# Fitting a nanobody to an acyl carrier protein

Target, an acyl carrier protein from Pseudomonadota: MSTTETLVRDFIATTFPSEDGSDHPADASLLEGGVIDSIGVLTLVTWIEEAFGFTVEDEDVLPENLDSIASIVAYIDRKQYEAGQAA

Starting binder, a 120-residue nanobody (VHH): QVKLQQSGGGLVQPGGSLRLSCAASESISSFNPTGWYRQAPGNQRELVATIIISGNIYYADSVKGRFTISRDNAKNTVYLQMNNLEPGDTAVYYCNLERYIGRGETEDYWGQGTQVTVSS

Structure prediction before any mutation:
Amino acid sequence: MSTTETLVRDFIATTFPSEDGSDHPADASLLEGGVIDSIGVLTLVTWIEEAFGFTVEDEDVLPENLDSIASIVAYIDRKQYEAGQAA
Amino acid sequence: QVKLQQSGGGLVQPGGSLRLSCAASESISSFNPTGWYRQAPGNQRELVATIIISGNIYYADSVKGRFTISRDNAKNTVYLQMNNLEPGDTAVYYCNLERYIGRGETEDYWGQGTQVTVSS
Repeated sequence: MSTTETLVRDFIATTFPSEDGSDHPADASLLEGGVIDSIGVLTLVTWIEEAFGFTVEDEDVLPENLDSIASIVAYIDRKQYEAGQAA
Repeated sequence: QVKLQQSGGGLVQPGGSLRLSCAASESISSFNPTGWYRQAPGNQRELVATIIISGNIYYADSVKGRFTISRDNAKNTVYLQMNNLEPGDTAVYYCNLERYIGRGETEDYWGQGTQVTVSS
């Protein structure tokens, strides 16, 4: 498990505790699974910006980027990689 | 291909200090995040501290205020300064360097492990 995934899982568990305390599969939908709602997406975006130091653009707020732990991790990794390439 | 060489562990009394080092065989500037994990016998490996390229630092609650992570890009080395050590800090400590390489793929590299033992 990557460090980025560990951080994301810790945030999800702390901010959106599951009723049964079970771990979330990395590829499972957080919205369909009831883990987060549309307001919770805003909380997630704010946390990503603060924790990883980049801006989540409005056009990036999409399910393919944010609706699973795997998607969130991939999005974060890509954005930080792109920032390193532009420098 | 990247090799990580750890050093700095050992036996120390409670309240003591140790500094762990993790030297990479190539530049660490492309790695993000970089950090330290630990694993006590019979337990899962847990994240202790990590540095993100933005400069933000994460610490596990159990080590906040006592441990300090840093990195020196010129020396290709990541450090963990451990102060006020407790018996509960006894574990094998591993440095971890990760690098996203595009298309959803991440490389990760682990040091060989350094034993830290805190005993009265």

The site is mostly helical. It takes in the target's N-terminal Ser2, Thr3, Thr4, Thr6, Leu7 and Asp10, the stretch from Glu50 to Gly53, and Asp77, Arg78, Gln80 and Tyr81 near the C-terminus. Everything said here about structures and binding comes from computed predictions, with nothing measured.

Residues are numbered sequentially along each chain, without an antibody numbering scheme. Mutations are always in the binder, and each variant is made from and compared with the template, the best design so far. The first template is the starting nanobody, which the prediction cannot place reliably on the target.

## 1. p.Tyr100Phe

With p.Tyr100Phe in CDR3, the modelled interaction gets weaker. The mutation keeps the aromatic ring and removes its hydroxyl. Neither version docks convincingly, so the loss cannot be traced to a particular contact.

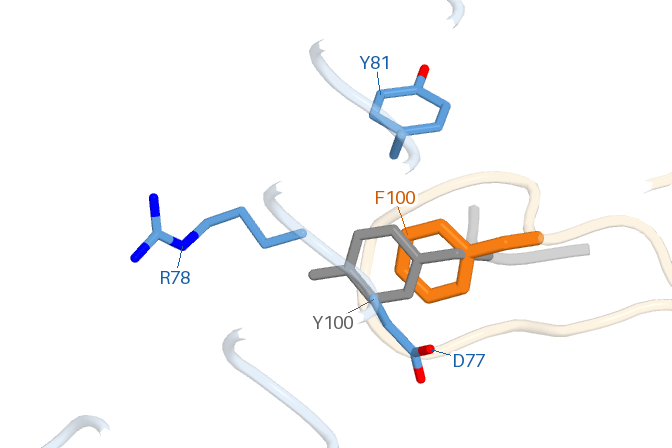
The binder's p.Tyr100Phe with target Asp77, Arg78 and Tyr81; in the close-ups, old side chains are gray, new ones orange and target residues blue. Here and below, any dashes link polar atoms that lie close in one sampled model; the text counts only contacts that most of the models share.

## 2. p.Asn32Leu, p.Ile52Val and p.Glu98Arg

Combining p.Asn32Leu in CDR1, p.Ile52Val in CDR2 and p.Glu98Arg in CDR3 weakens the modelled interaction. An amide becomes a hydrocarbon, an aliphatic side chain shortens and a charge reverses. The binder's position stays uncertain, and the three effects cannot be separated.

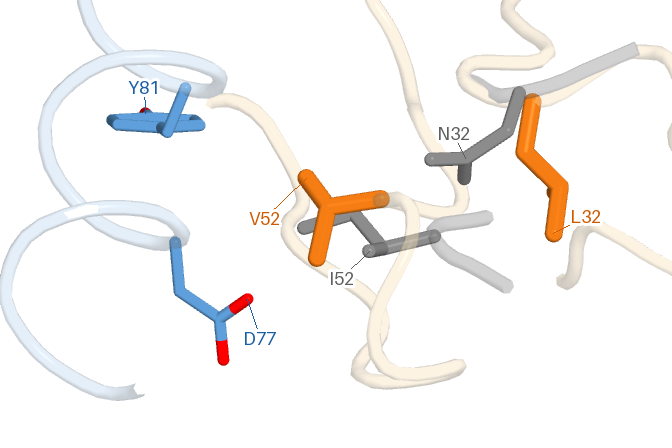
p.Ile52Val and p.Asn32Leu with target Asp77 and Tyr81, the old binder laid onto the new pose.

## 3. p.Pro33Leu, p.Thr50Asn and p.Tyr58Trp

This variant carries p.Pro33Leu in CDR1 with p.Thr50Asn and p.Tyr58Trp in CDR2, and its modelled interaction is weaker. It gives up proline's backbone restraint, swaps a branched side chain for an amide and enlarges a ring, without producing a dependable interface.

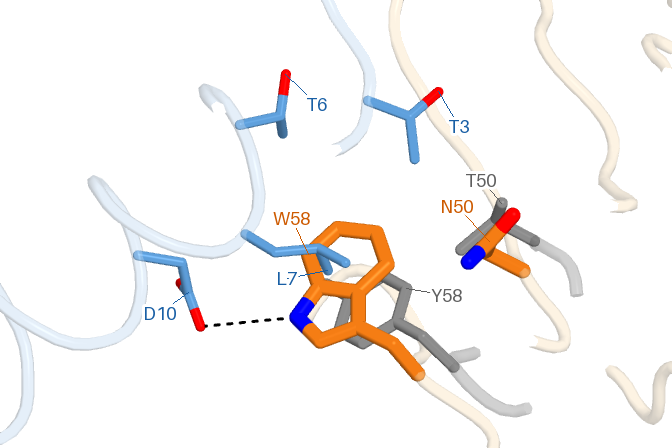
p.Tyr58Trp and p.Thr50Asn with target Thr3, Thr6, Leu7 and Asp10.

## 4. p.Ser54Thr, p.Tyr58Asn and p.Tyr100Asp

Under p.Ser54Thr and p.Tyr58Asn in CDR2 and p.Tyr100Asp in CDR3, the modelled interaction weakens. Replacing two tyrosines with short polar residues removes much potential packing surface, though without a settled pose that explanation is a guess.

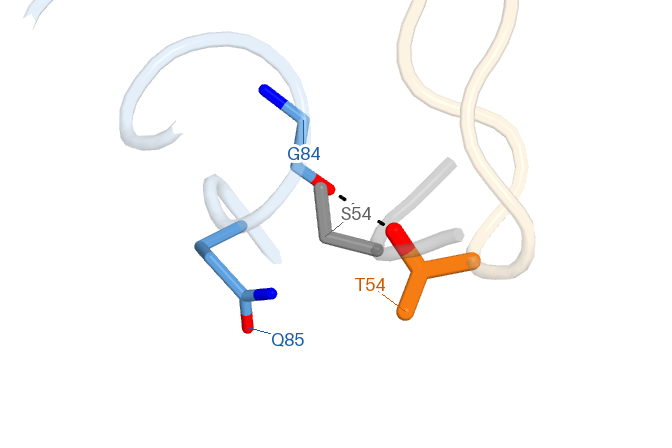
p.Ser54Thr with target Gly84 and Gln85, the old binder laid onto the new pose.

## 5. p.Ile53Val, p.Tyr58Asn and p.Glu98Lys

The CDR2 mutations p.Ile53Val and p.Tyr58Asn, together with p.Glu98Lys in CDR3, give a weaker modelled interaction. A positive charge might seem a natural match for an acidic target, but this combination yields no trustworthy docking.

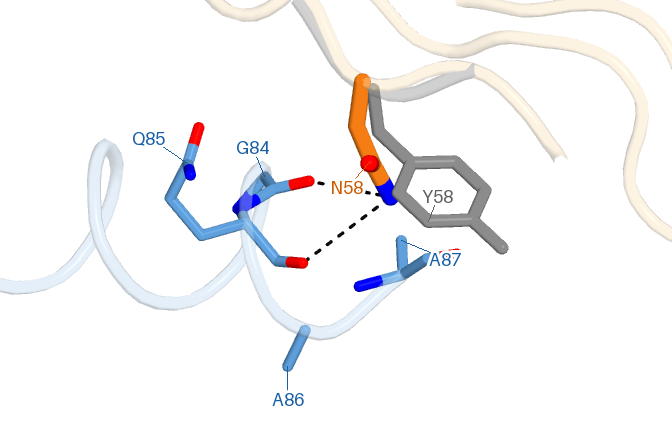
p.Tyr58Asn with target Gly84, Gln85, Ala86 and Ala87, the old binder laid onto the new pose.

## 6. p.Tyr58Ile, p.Asn96Asp and p.Glu98Met

With p.Tyr58Ile in CDR2 and p.Asn96Asp and p.Glu98Met in CDR3, the modelled interaction gets weaker. The binder loses a ring, and a negative charge effectively moves from position 98 to 96. There are no reliable contacts to show which change matters.

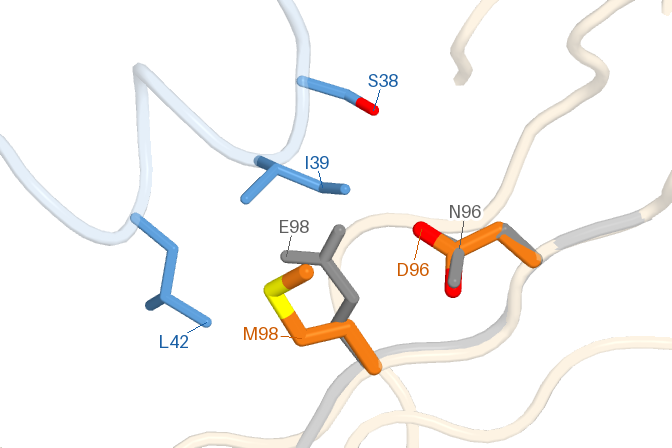
p.Glu98Met and p.Asn96Asp with target Ser38, Ile39 and Leu42, the old binder laid onto the new pose.

## 7. p.Tyr58Trp

On its own, p.Tyr58Trp makes the modelled interaction weaker. This isolates one mutation from variant 3 and shows that a larger ring at this CDR2 position is not enough to fix the binder in place.

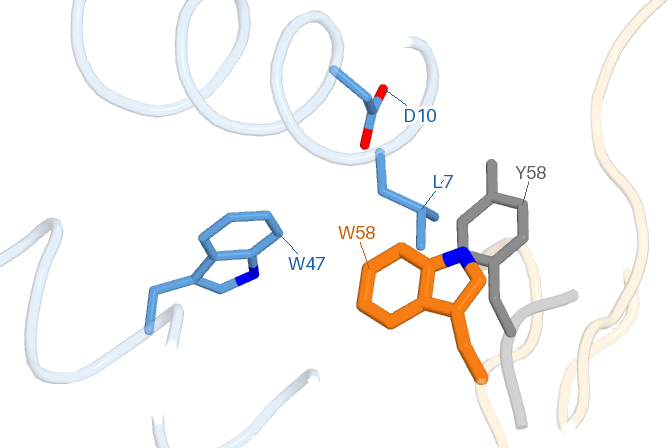
p.Tyr58Trp with target Leu7, Asp10 and Trp47.

## 8. p.Asn96Met

Introducing p.Asn96Met at the base of CDR3 weakens the modelled interaction. A short hydrogen-bonding amide gives way to a flexible hydrophobic chain. The pose remains unresolved, leaving the cause open.

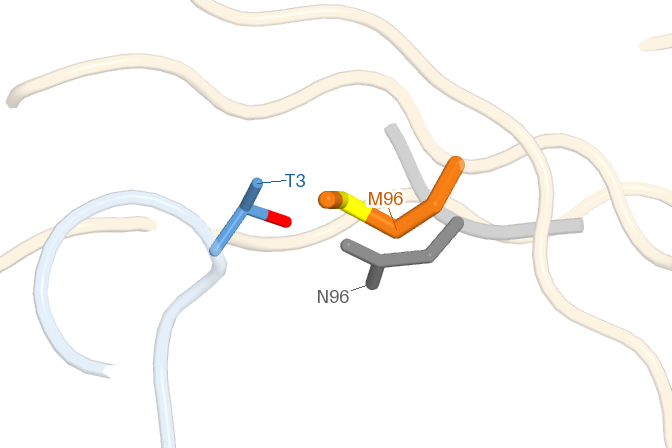
p.Asn96Met with target Thr3.

## 9. p.Tyr58His

With p.Tyr58His in CDR2, the modelled interaction comes out weaker. Histidine offers a smaller, more polar ring and no firm placement. Tyrosine has now outperformed both a larger and a smaller aromatic residue here.

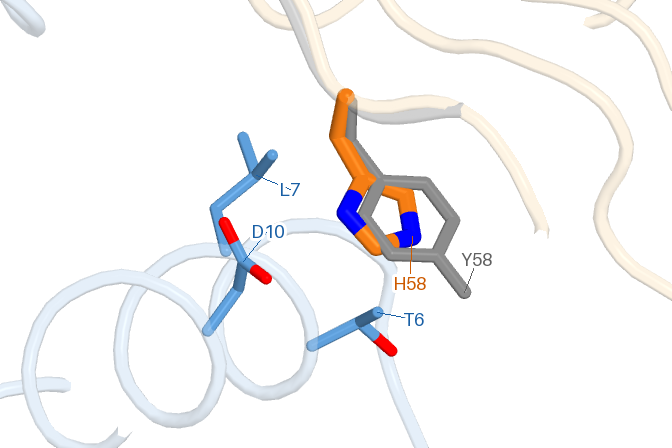
p.Tyr58His with target Thr6, Leu7 and Asp10, the old binder laid onto the new pose.

## 10. p.Glu98Arg

Taken alone, p.Glu98Arg gives a weaker modelled interaction. The CDR3 charge reversal from variant 2 is therefore unfavorable without its companions, although the uncertain docking cannot tell us whether charge or bulk is responsible.

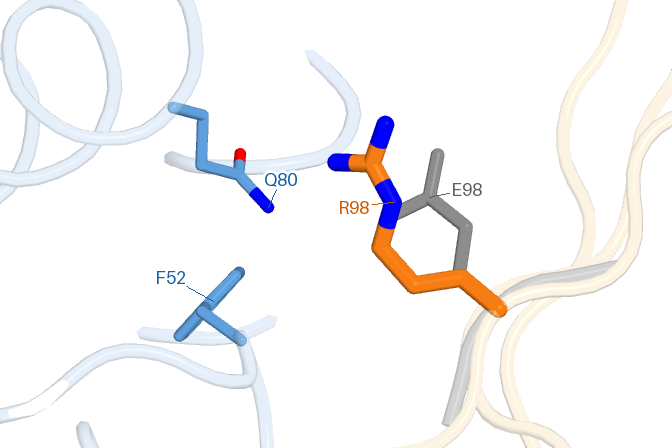
p.Glu98Arg with target Phe52 and Gln80, the old binder laid onto the new pose.

## 11. p.Pro33Ala

After p.Pro33Ala in CDR1, the modelled interaction is essentially unchanged, and the template stays. Alanine is small and frees the backbone. Since neither design has a defined interface, this says little about what a docked binder needs here.

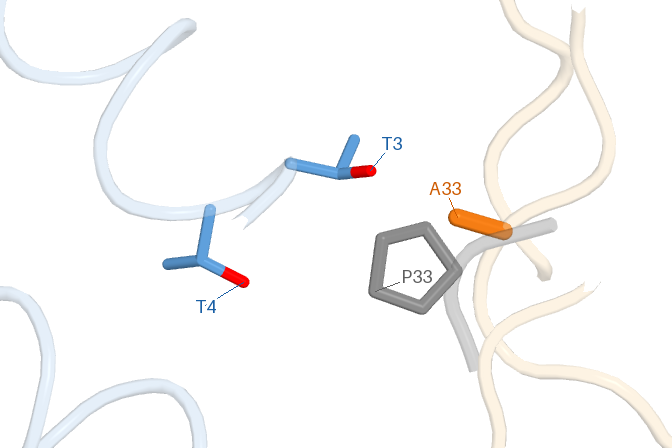
p.Pro33Ala with target Thr3 and Thr4.

## 12. p.Glu98Leu

The CDR3 mutation p.Glu98Leu leaves the modelled interaction weaker, with the binder still unplaced. Both hydrophobic and positive replacements have fallen short of glutamate, which suggests that its carboxylate is useful.

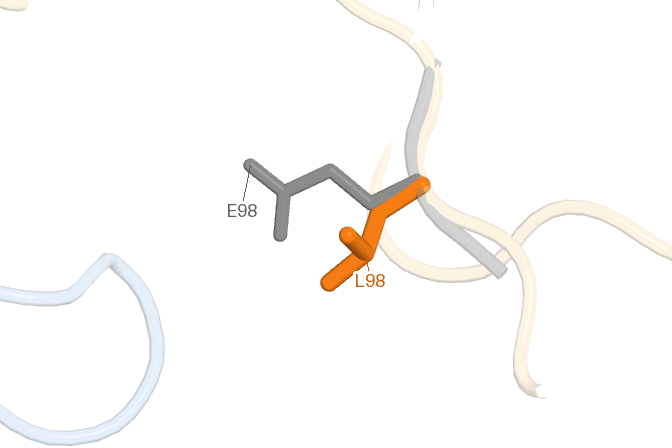
p.Glu98Leu, with the old binder laid onto the new pose and no target residue close enough to draw.

## 13. p.Ile52Tyr

With p.Ile52Tyr in CDR2, the modelled interaction gets much stronger, and this variant becomes the template. Where the isoleucine design had no credible pose, the binder's Tyr52 now hydrogen-bonds to target Thr4 and lies against target Leu7 and Phe52.

Those target residues belong to two separate helices and present a hydrophobic patch with a polar neighbor. Tyrosine suits the arrangement, offering a broad ring for the patch and a hydroxyl for hydrogen bonding. Isoleucine has less reach and no polar group. The gain belongs to this single mutation, and the likely reason is that it anchors the binder in one orientation.

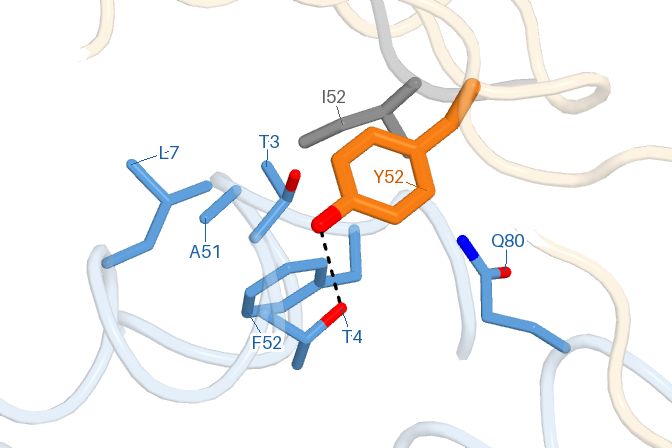
p.Ile52Tyr with target Thr3, Thr4, Leu7, Ala51, Phe52 and Gln80.

## 14. p.Ile53Arg

Next door in CDR2, p.Ile53Arg strengthens the modelled interaction and is carried forward. The binder's Ile53 had no consistent partner, whereas Arg53 brushes target Gln80 and Gly84. Elsewhere, the binder's Asn32 gains a hydrogen bond to target Gln80.

Arginine's own contacts are slight. The benefit may come from the new bond, or from putting a polar side chain at the interface rim, where isoleucine had little to bury itself against.

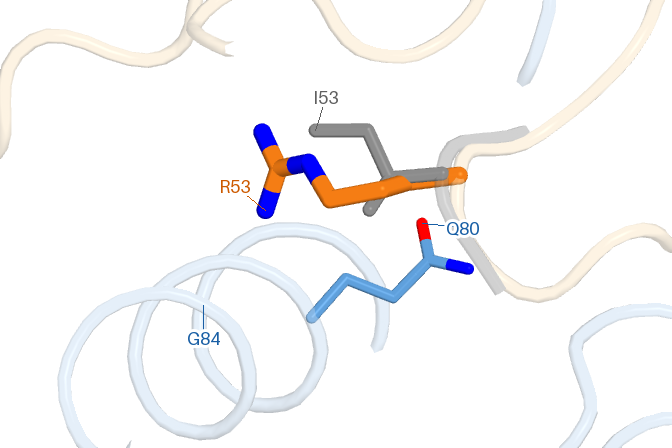
p.Ile53Arg with target Gln80 and Gly84.

## 15. p.Thr50Val

With p.Thr50Val in CDR2, the modelled interaction becomes far weaker, and the template keeps its threonine. Both side chains rest against target Thr3, but the hydrogen bond from binder Asn32 to target Gln80 disappears.

Valine has almost the shape of threonine, with a methyl in place of the hydroxyl. That hydroxyl may suit the polar surroundings of target Thr3 or help hold the binder's own structure. The contacts alone do not account for so large a drop.

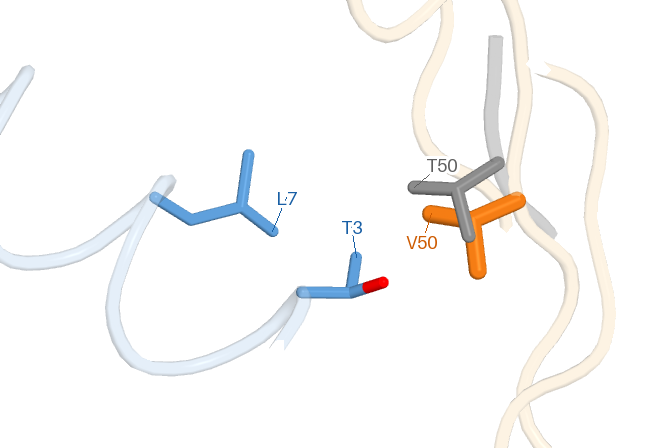
p.Thr50Val with target Thr3 and Leu7.

## 16. p.Arg53Thr, p.Arg103Asp and p.Thr106Val

Together, p.Arg53Thr in CDR2 and p.Arg103Asp and p.Thr106Val in CDR3 make the modelled interaction stronger, and all three enter the template. The binder's Thr53 gives up arginine's light contact with target Gln80 and Gly84. Position 103 has no lasting partner before or after, and Val106 grazes target Asp77 just as threonine did.

The contacts do not explain the gain, and no one mutation can take the credit. Even the bond between binder Asn32 and target Gln80 is lost, so it is evidently dispensable. Threonine keeps position 53 polar, which fits the idea that this rim position disfavors isoleucine more than it needs arginine.

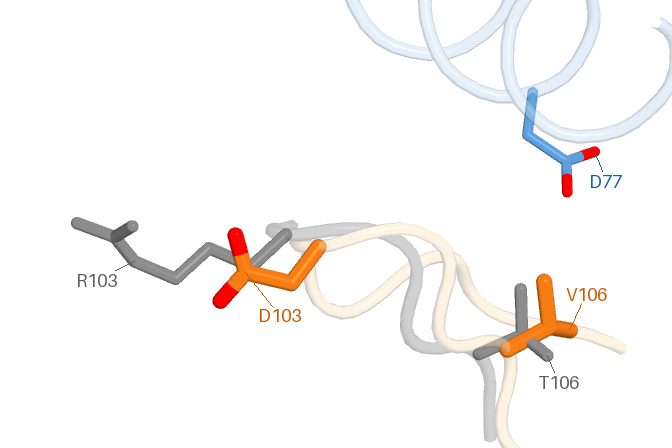
p.Thr106Val and p.Arg103Asp with target Asp77.

## 17. p.Pro33Asn, p.Tyr100Phe and p.Val106Thr

When p.Pro33Asn in CDR1 joins p.Tyr100Phe and p.Val106Thr in CDR3, the modelled interaction weakens sharply, and the template is retained. The binder's Pro33 sat against target Thr3, while Asn33 only skims target Thr3 and Thr4. Binder Tyr100 packed against target Asp77 and Tyr81, but Phe100 keeps only Asp77. At binder position 106, a faint contact shifts from target Asp77 to Ser2.

The disturbance extends into CDR2. Binder Tyr52 leaves target Leu7, and binder Ser54 and Asn56 lose their hydrogen bonds to the backbone of target Phe52 and Glu50, respectively. A new bond from Ser54 to target Gln80 does not compensate. The pattern suggests that the whole binder shifts on the site, though which mutation drives this is unresolved.

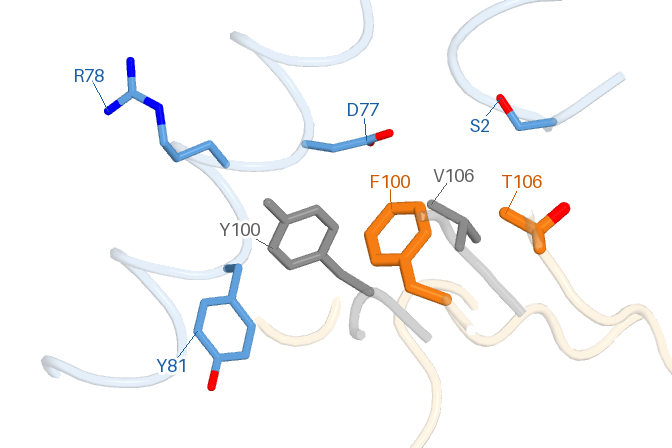
p.Tyr100Phe and p.Val106Thr with target Ser2, Asp77, Arg78 and Tyr81.

## 18. p.Ser54Gly

With p.Ser54Gly in CDR2, the modelled interaction holds about level, so the template keeps serine. The binder's Ser54 hydrogen-bonded to the backbone of target Phe52, whereas glycine makes no persistent contact. Meanwhile, binder Asn32 recovers its bond to target Gln80. The two changes may offset each other, or neither bond may contribute much.

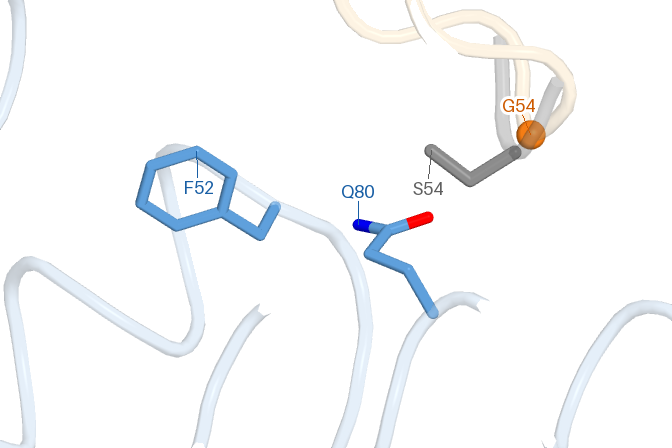
p.Ser54Gly with target Phe52 and Gln80.

## The resulting design

The best design is variant 16, which differs from the start by p.Ile52Tyr, p.Ile53Thr, p.Arg103Asp and p.Thr106Val. Its modelled interaction is far stronger than the starting nanobody's, and its interface is predicted with confidence.

Final sequence: QVKLQQSGGGLVQPGGSLRLSCAASESISSFNPTGWYRQAPGNQRELVATIYTSGNIYYADSVKGRFTISRDNAKNTVYLQMNNLEPGDTAVYYCNLERYIGDGEVEDYWGQGTQVTVSS

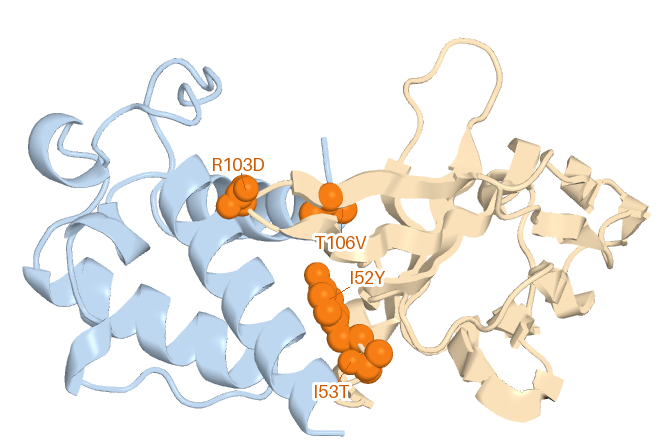
The whole final complex, with the target pale blue, the binder pale orange and side chains that differ from the start as orange spheres.

## What this target wants from a binder

Above all, the predictions favor tyrosine at binder position 52, covering target Leu7 and Phe52 while hydrogen-bonding to target Thr4. Binder Tyr58 and framework Leu47 add packing against target Leu7. Binder Asn56 lies against target Ala51 and Phe52 and bonds to the backbone of target Glu50. Binder Ser54 also bonds to the target's backbone, but glycine does about as well.

Target Thr3 is the other focus, and it is met by both close packing and polar groups. Binder Pro33, Leu47 and Thr50 sit against it, and framework Tyr37 hydrogen-bonds to it. Binder Glu98 packs against target Ser2 and Thr3 and bonds to both the side chain and backbone of Thr3, a role suited to a carboxylate. At the C-terminal helix, binder Tyr100 covers target Asp77 and Tyr81. At binder position 53, on the rim, the favored designs carry a polar residue.

The predictions argue most clearly against removing the hydroxyl of binder Thr50, and against changing Pro33, Tyr100 and Val106 together as in variant 17. They also discourage replacing Tyr58, Asn96 or Glu98, or using phenylalanine alone at position 100, although those tests preceded a reliable pose and carry less weight. Finally, they give little reason to chase hydrogen bonds to target Gln80, which come and go without tracking the strength of the modelled interaction.